The surface this binder covers is a stretch of β-sheet and its neighbouring loops on a pyridoxamine 5'-phosphate oxidase N-terminal domain-containing protein from Tistrella. Small and hydrophobic side chains line much of it, with a few arginines among them. The binder, a 65-residue miniprotein, lays two helices across this surface. Every structure and every effect on binding described here is computed, not measured.

Target sequence: MVTIPAAEAAVLEALPFFMLGTVDATGAADCSHRGRMPRGEAGLRAEEGTHDPLVKVTGPRRLVFPDYKGNAMFNSLGNLIQRPAVSLLFLDFARGLRLRVDGDAVIHDDPARWPDAWHGWWPAALRCVEVAVTGYDAGSAGTVPRLRLDEAAVTPLR

Starting binder: MKKYIITEEGKAKLRREVEEWVDSFLGGFVSEEAKEKYVEEFYESALKALEDYLKELEEEEEKKQ

Each round makes a few swaps in the running best, which at first is the starting binder. Swapped residues always belong to the binder.

## Round 1: Phe42His and Glu60Arg

Phe42, in the second helix, rests on target Gly21, Ala29, Asp30 and Cys31, while Glu60 has no steady partner. By the model's reckoning, the Phe42His and Glu60Arg variant is a far weaker binder than the running best.

It cannot be placed on the target with confidence. Histidine may be too small and polar for this patch, though its effect cannot be separated from the arginine's.

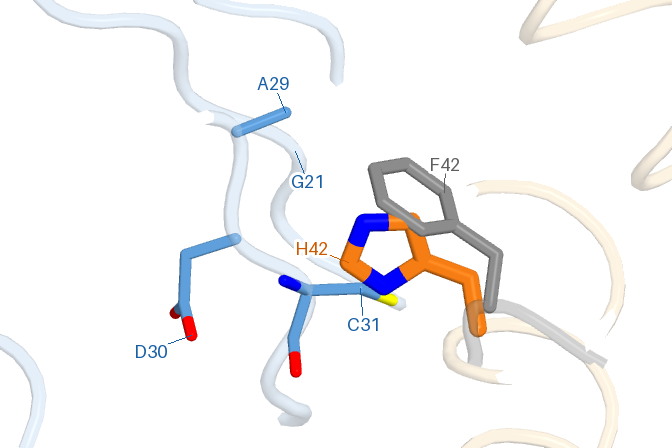
Phe42His laid onto the earlier pose, with the old side chain gray, the new one orange, and target Gly21, Ala29, Asp30 and Cys31 blue. Each close-up shows one of several predicted models, with close polar atoms joined by dashes; the text follows the consensus of the predictions, so the two can differ.

## Round 2: Lys3Ile and Ser45Val

Lys3 shares a backbone hydrogen bond with target Asp150, and Ser45 touches target Cys31 and hydrogen-bonds to its backbone. Judged against the running best, the predicted hold of the Lys3Ile and Ser45Val variant is firmer.

Val45 sits against target Cys31 and Ser32, while Ile3 has no lasting contact. Elsewhere, binder Tyr53 gains target Leu147 and binder Phe29 loses target Val23. Compact nonpolar packing at position 45 may be worth more than serine's hydrogen bond. Both swaps are carried forward.

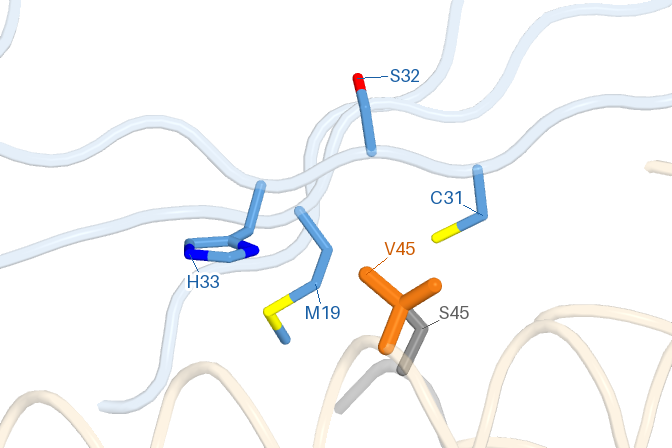
Ser45Val beside target Met19, Cys31, Ser32 and His33.

## Round 3: Lys2Arg, Trp21Phe and Glu61Lys

Trp21, in the first helix, nestles among target Met19, Leu20, Gly21, Cys31, Leu89 and Arg100 and hydrogen-bonds to Ser87. Binder Lys2 touches target Leu149, and Glu61 has no steady partner. With Lys2Arg, Trp21Phe and Glu61Lys, the binder is predicted to bind far less tightly.

No reliable pose emerges. Phenylalanine is the likeliest cause, since it covers less surface than tryptophan and has no ring NH to donate a hydrogen bond.

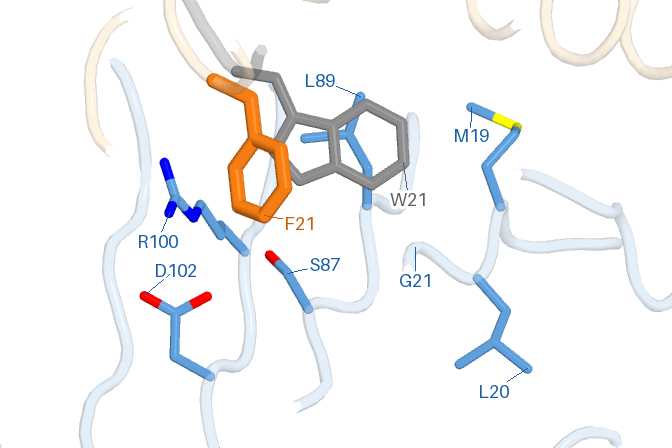
Trp21Phe laid onto the earlier pose, among target Met19, Gly21, Ser87, Leu89 and Arg100.

## Round 4: Ile5Gln and Gly10Val

Ile5, in the N-terminal loop, makes no stable contact, and Gly10, in the first helix, grazes target Pro145. When introduced into this binder, Ile5Gln and Gly10Val greatly impair predicted binding.

Gln5 brushes target Val154 and Thr155, Val10 meets target Pro145 and Ala153, and binder Glu20 loses its salt bridge to target Arg98. Valine may crowd a spot that suits glycine, but the contacts do not clearly explain so large a drop.

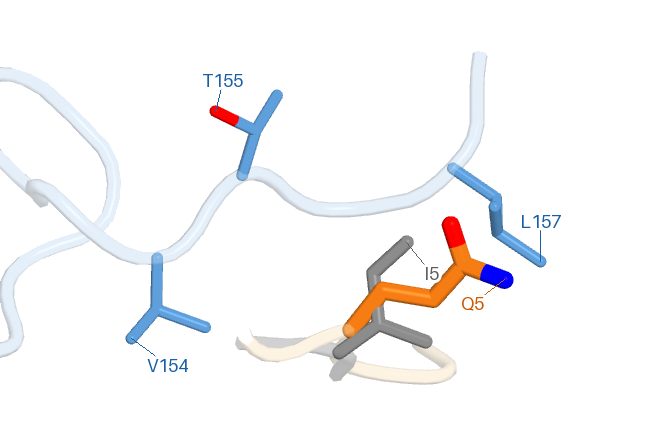
Ile5Gln near target Val154, Thr155 and Leu157, with the old binder laid onto the new pose.

## Round 5: Phe25Arg, Leu50Val and Leu54Val

Phe25 lies across target Gly21, Thr22, Val86 and Ser87. In the second helix, Leu50 touches target Phe93 and Leu54 touches target Leu147. The model rates the Phe25Arg, Leu50Val and Leu54Val variant a much weaker binder than the running best.

Both valines keep their partners, but Arg25 retains only target Ser87, and binder Leu26 loses target Val23. That points toward position 25, where a flexible, charged chain is probably a poor substitute for a flat ring.

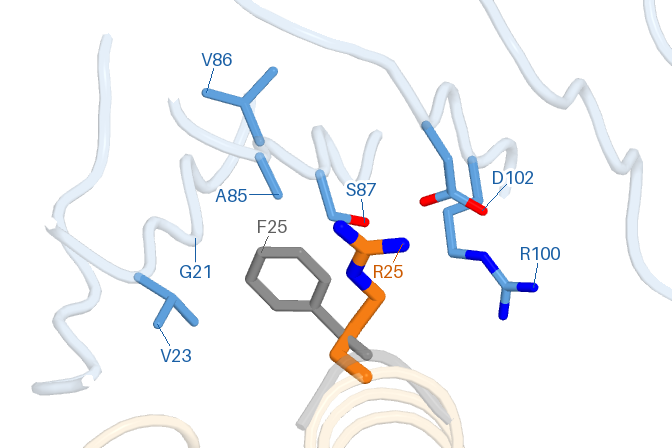
Phe25Arg over target Gly21, Val23, Ala85, Val86 and Ser87.

## Round 6: Tyr38Trp, Val45Ile and Tyr53Trp

Tyr38 hydrogen-bonds to the backbone of target Gly27 and Ala29, Val45 touches target Cys31 and Ser32, and Tyr53 fits among target Pro16, Phe17, Phe93 and Leu147. Against the running best, the modelled hold of the Tyr38Trp, Val45Ile and Tyr53Trp variant is far looser.

The binder adopts a different pose. Trp38 lands on target Pro145 and Leu147, Ile45 on target Arg98 and Val144, and Trp53 on the patch binder Phe25 normally covers. Enlarging three side chains on one helix may prevent the original fit.

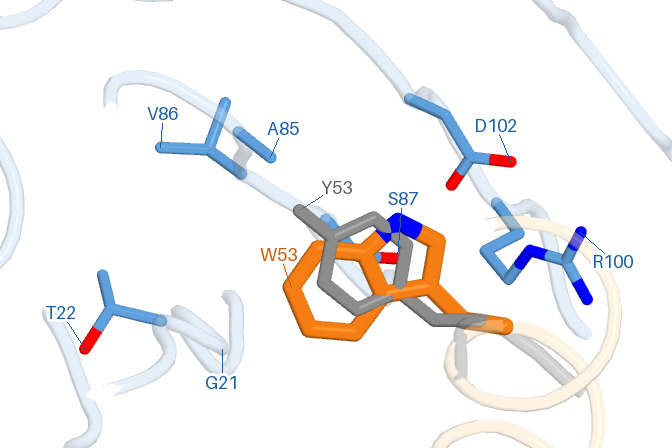
Tyr53Trp near target Gly21, Thr22, Ser87 and Arg100, with the old binder laid onto the new pose.

## Round 7: Leu54Glu and Glu60His

Leu54 leans on target Leu147, and Glu60 just reaches target His51. With Leu54Glu and Glu60His, the binder is expected to bind about as tightly as before, and the running best stands.

Neither new residue has a steady partner. Binder Lys13 trades target Pro145 for a hydrogen bond to the Gly142 backbone, and binder Leu50 picks up that proline. The salt bridge from binder Glu20 to target Arg98 also goes, suggesting that both it and the leucine at 54 are dispensable.

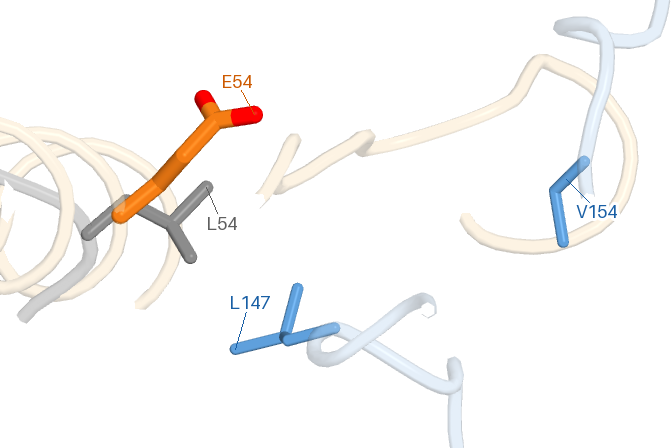
Leu54Glu with target Leu147 and Val154.

## Round 8: Ala49Val and Glu56Ser

Ala49 tucks against target Phe17 and His33, and Glu56 hydrogen-bonds to target His51. Introduced together, Ala49Val and Glu56Ser severely impair computed binding.

The model finds no convincing placement. There may be room for little more than a methyl group at position 49, although losing the glutamate's hydrogen bond could also matter.

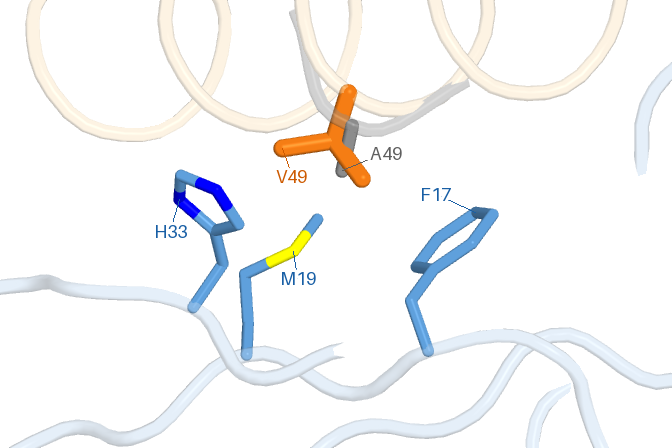
Ala49Val beside target Phe17, Met19 and His33.

## Round 9: Tyr4Leu, Leu54Tyr and Glu56Lys

Binder Tyr4, Leu54 and Glu56 meet target Leu149, Leu147 and His51, respectively. By the model's estimate, the Tyr4Leu, Leu54Tyr and Glu56Lys variant is a far weaker binder than the running best.

Leu4 keeps its partner, Tyr54 adds a hydrogen bond to the backbone of target Leu147, and binder Phe29 regains target Val23. Lys56, however, loses the histidine. The charge reversal may contribute, but these contacts leave the size of the loss unexplained.

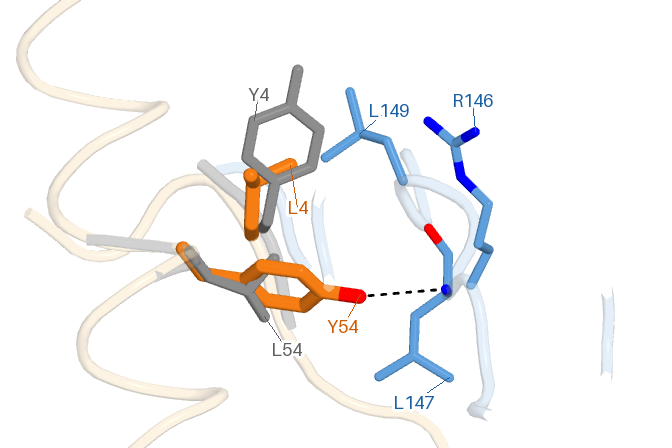
Tyr4Leu and Leu54Tyr near target Arg146, Leu147 and Leu149, with the old binder laid onto the new pose.

## Round 10: Ile6Phe, Glu17Asp and Leu54Arg

Glu17 forms a salt bridge with target Arg98 and a hydrogen bond with target Thr143. Ile6 has no regular partner, and Leu54 touches target Leu147. Compared with the running best, the Ile6Phe, Glu17Asp and Leu54Arg variant has a much looser predicted hold.

Asp17 only skims target Pro145, Arg54 hardly reaches target Leu147, and Phe6 finds nothing steady. The pose shifts, moving binder Trp21 off target Gly21 and Cys31 and onto Leu91 and Arg98. Aspartate keeps the charge but may be too short to preserve glutamate's bonds.

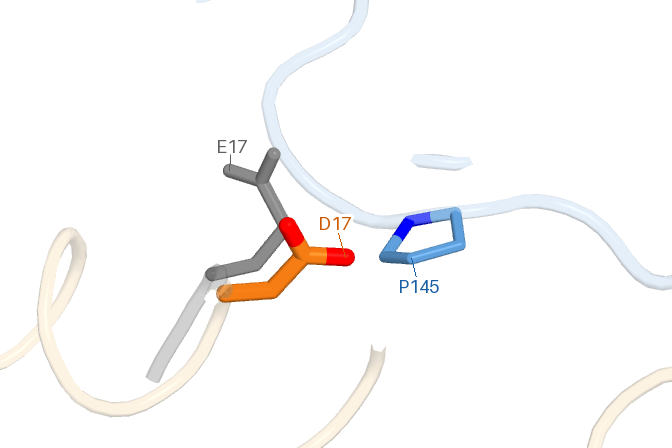
Glu17Asp near target Pro145, with the old binder laid onto the new pose.

## Round 11: Glu20Tyr, Tyr53Ile and Glu60Leu

Glu20 pairs with target Arg98, Tyr53 spans target Pro16, Phe17, Phe93 and Leu147, and Glu60 grazes target His51. With Glu20Tyr, Tyr53Ile and Glu60Leu, the binder appears in the model to bind far less tightly.

Ile53 keeps only target Pro16 and Phe17, while Tyr20 and Leu60 brush target Arg100 and Glu47, respectively. Since round 7 tolerates losing the Glu20 salt bridge, the missing ring at 53 is the stronger suspect.

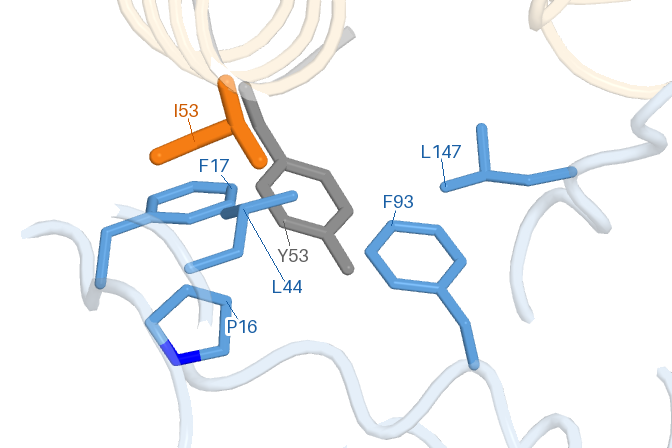
Tyr53Ile among target Pro16, Phe17, Phe93 and Leu147.

## Round 12: Trp21Tyr and Tyr53Leu

Trp21 covers the sheet around target Met19, Ser87 and Leu89, and Tyr53 sits by target Phe17 and Phe93. In this binder, Trp21Tyr and Tyr53Leu sharply impair predicted binding.

The variant has no dependable pose. Tyrosine can donate a hydrogen bond but differs from tryptophan in shape, and leucine lacks the reach of a ring. Either change could be responsible.

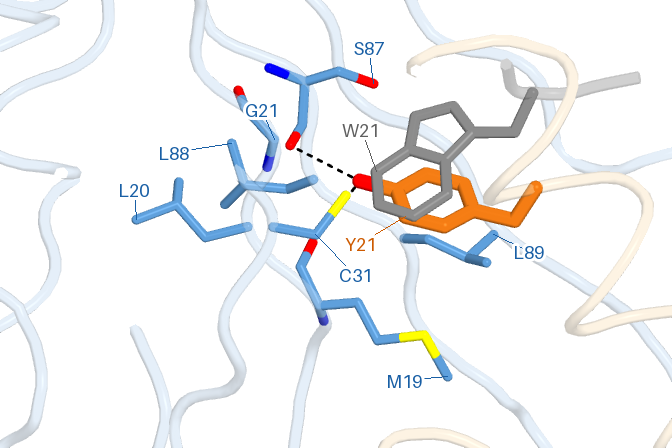
Trp21Tyr among target Met19, Gly21, Cys31, Ser87 and Leu89.

## Round 13: Tyr4Phe, Phe29Tyr and Leu50Val

Tyr4 touches target Leu149, Phe29 in the loop between the helices touches target Arg83, and Leu50 touches target Phe93. By the model's reckoning, the Tyr4Phe, Phe29Tyr and Leu50Val variant is a stronger binder than the running best.

Those contacts all persist, while Tyr29 adds target Val23 and Val50 adds target Phe17. Better packing at both spots may explain the gain, though no swap is isolated. The result also suggests that Leu50Val is not the main problem in round 5. All three swaps are carried forward.

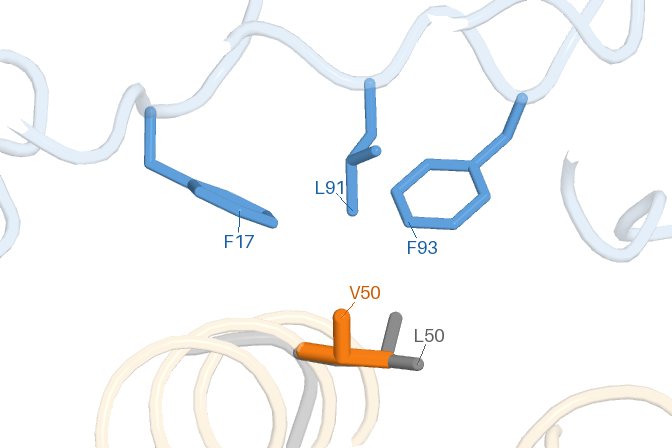
Leu50Val beside target Phe17, Leu91 and Phe93.

## Round 14: Trp21Phe and Val50His

Trp21 still lies on the sheet, hydrogen-bonded to target Ser87, and Val50 meets target Phe17 and Phe93. Judged against the running best, the computed hold of the Trp21Phe and Val50His variant is far looser.

No trustworthy pose is found, as with the earlier replacements of Trp21. That pattern implicates the smaller ring, though a polar histidine against two phenylalanines may add to the cost.

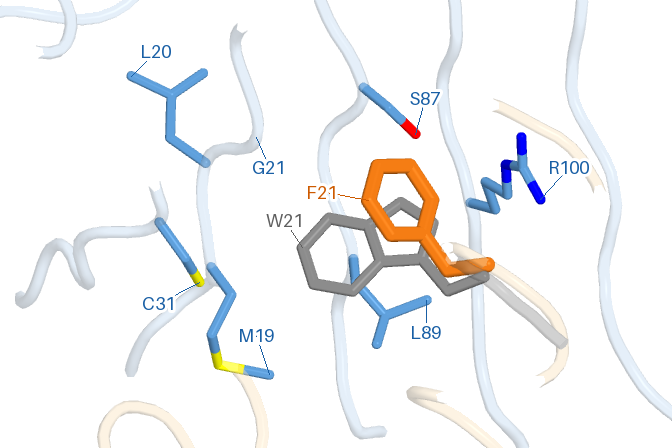
Trp21Phe laid onto the earlier pose, with target Met19, Cys31, Ser87, Leu89 and Arg100.

## Round 15: Ile3Lys and Phe42Trp

Ile3 lightly touches target Ala153, and Phe42 covers target Ala29, Asp30 and Cys31. With Ile3Lys and Phe42Trp, the binder is predicted to bind about as tightly, so neither swap is kept.

Trp42 holds the same partners and adds target Gly21, Lys3 grazes target Leu149, and binder Tyr29 gains a hydrogen bond to target Arg83. Position 42 seems to have room for a larger hydrophobic ring, with no clear benefit.

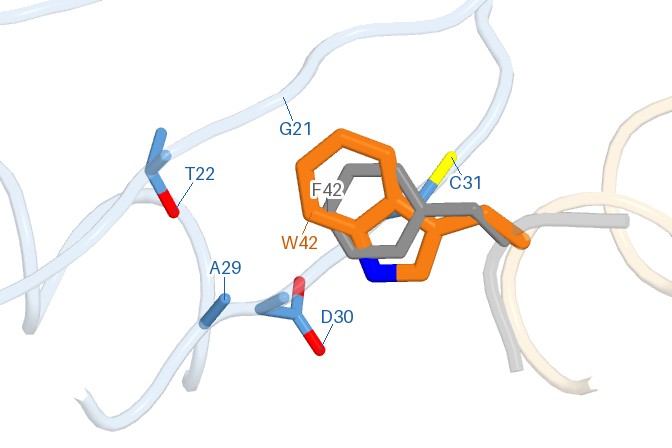
Phe42Trp over target Gly21, Thr22, Ala29, Asp30 and Cys31.

## Round 16: Phe4Trp, Tyr53Ala and Leu57Asn

Phe4 rests on target Leu149, Tyr53 bridges target Pro16, Phe17, Phe93 and Leu147, and Leu57 has no steady contact. When introduced together, Phe4Trp, Tyr53Ala and Leu57Asn impair modelled binding.

Trp4 spreads over target Leu147, Arg148 and Leu149, and binder Ile5 and Thr7 gain contacts along the same loop. Asn57 remains unengaged, and Ala53 keeps only target Phe17. The added loop contacts apparently cannot make up for the lost tyrosine.

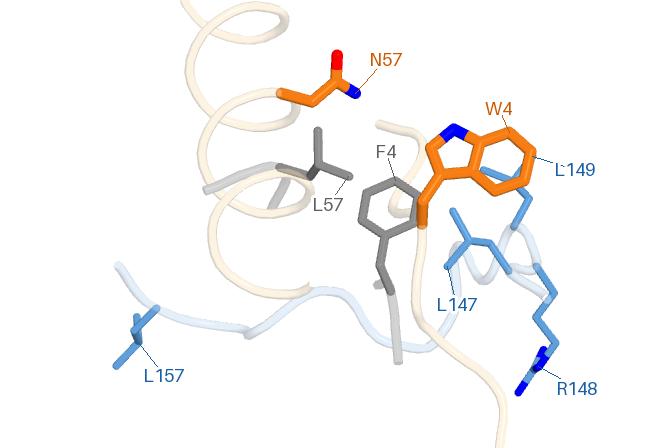
Phe4Trp and Leu57Asn with target Leu147, Arg148, Leu149 and Leu157.

## Round 17: Ile3Lys, Val39Ala and Lys63Arg

Ile3 skims target Ala153, Lys63 skims target Arg45 and Glu47, and Val39 has no lasting contact. The model rates the Ile3Lys, Val39Ala and Lys63Arg variant about as good a binder as the running best, which stays unchanged.

Lys3 just reaches target Asp150, Arg63 brushes target Arg45, and Ala39 finds no partner. These positions are probably too peripheral for the swaps to matter much.

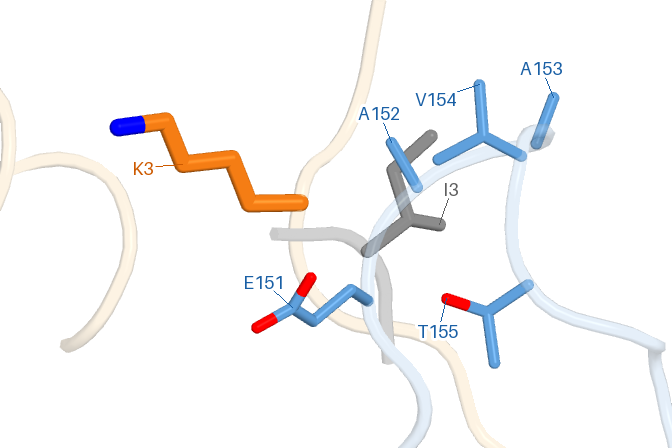
Ile3Lys near the target stretch from Glu151 to Thr155.

## Round 18: Val30Thr, Phe42Met and Val45Phe

Val30 touches target Gly27, Phe42 covers target Ala29 through Cys31, and Val45 covers target Cys31 through His33. Next to the running best, the Val30Thr, Phe42Met and Val45Phe variant has a far looser predicted hold.

The pose shifts, putting Met42 on target Met19, Cys31 and Ser32, and Phe45 on target Phe17 and His33. Thr30 only grazes target Ala29. The binder's N-terminus moves to target Pro156 and Leu157, while binder Leu26 and Tyr29 lose target Val23 and Arg83, respectively. A bulky ring at 45, with the ring at 42 removed, may push the helix out of register.

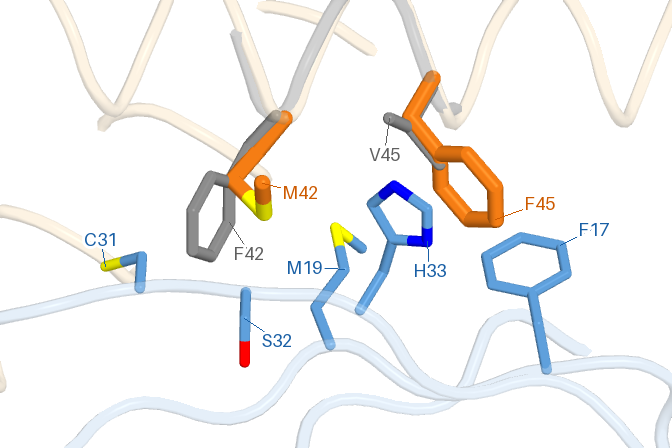
Phe42Met and Val45Phe near target Phe17, Met19, Cys31, Ser32 and His33, with the old binder laid onto the new pose.

## Round 19: Ile3Lys and Lys13Ala

Ile3 grazes target Ala153, and Lys13 makes only glancing contact with target Gly142, Thr143 and Pro145. With Ile3Lys and Lys13Ala, the binder is expected to bind about as tightly, and the swaps are not kept.

Ala13 meets target Arg146, and Lys3 has no steady partner. The long, charged side chain at 13 seems to contribute little.

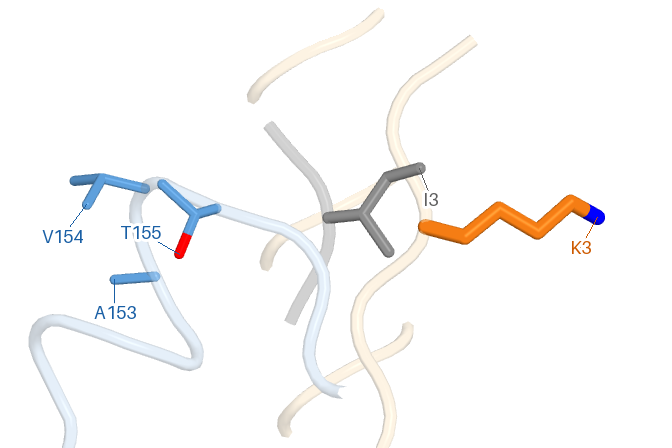
Ile3Lys near target Ala153, Val154 and Thr155.

## The overall best and what the target wants

The overall best comes from round 13. It carries Lys3Ile, Tyr4Phe, Phe29Tyr, Ser45Val and Leu50Val, has a confidently modelled interface, and is predicted to bind far better than the starting design.

Final binder: MKIFIITEEGKAKLRREVEEWVDSFLGGYVSEEAKEKYVEEFYEVALKAVEDYLKELEEEEEKKQ

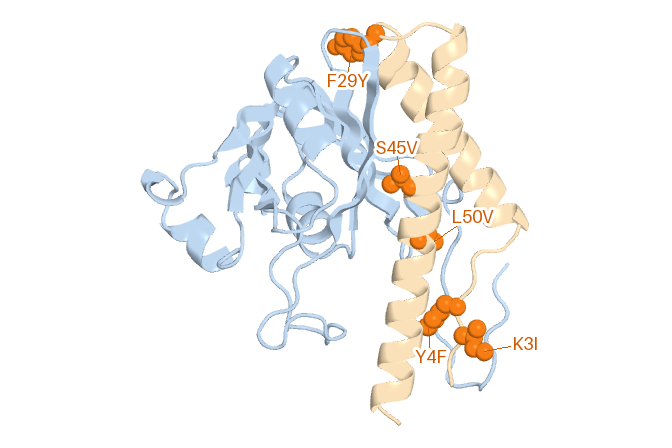
The whole final complex, with the target pale blue, the binder pale orange, and side chains that differ from the start as orange spheres.

The predictions favor a binder that lays large aromatic side chains on the target's sheet and the hydrophobic patch beside it. Because swaps always come in groups, each position's role is an inference. The best-supported choices are tryptophan at 21, hydrogen-bonded to target Ser87, and tyrosine at 53, against target Phe17 and Phe93, as every variant replacing either fares worse. Phenylalanine is favored at 25, and phenylalanine or tryptophan at 42.

Between the rings, the predictions favor compact nonpolar residues: valine at 45, alanine at 49 and valine at 50. Around them, the preferred design has Glu17 reaching target Arg98, Tyr38 bonding to the target backbone, Tyr29 against target Val23 and Arg83, and Phe4 on target Leu149. Binder positions 3, 13, 39 and 63 appear more forgiving.

The predictions argue against shrinking the aromatic anchors, putting charged or polar side chains at 25 or 42, adding bulk at 45 or 49, and shortening Glu17. Extra contacts with the target's C-terminal loop are not expected to compensate for a poorer fit at the centre of the interface.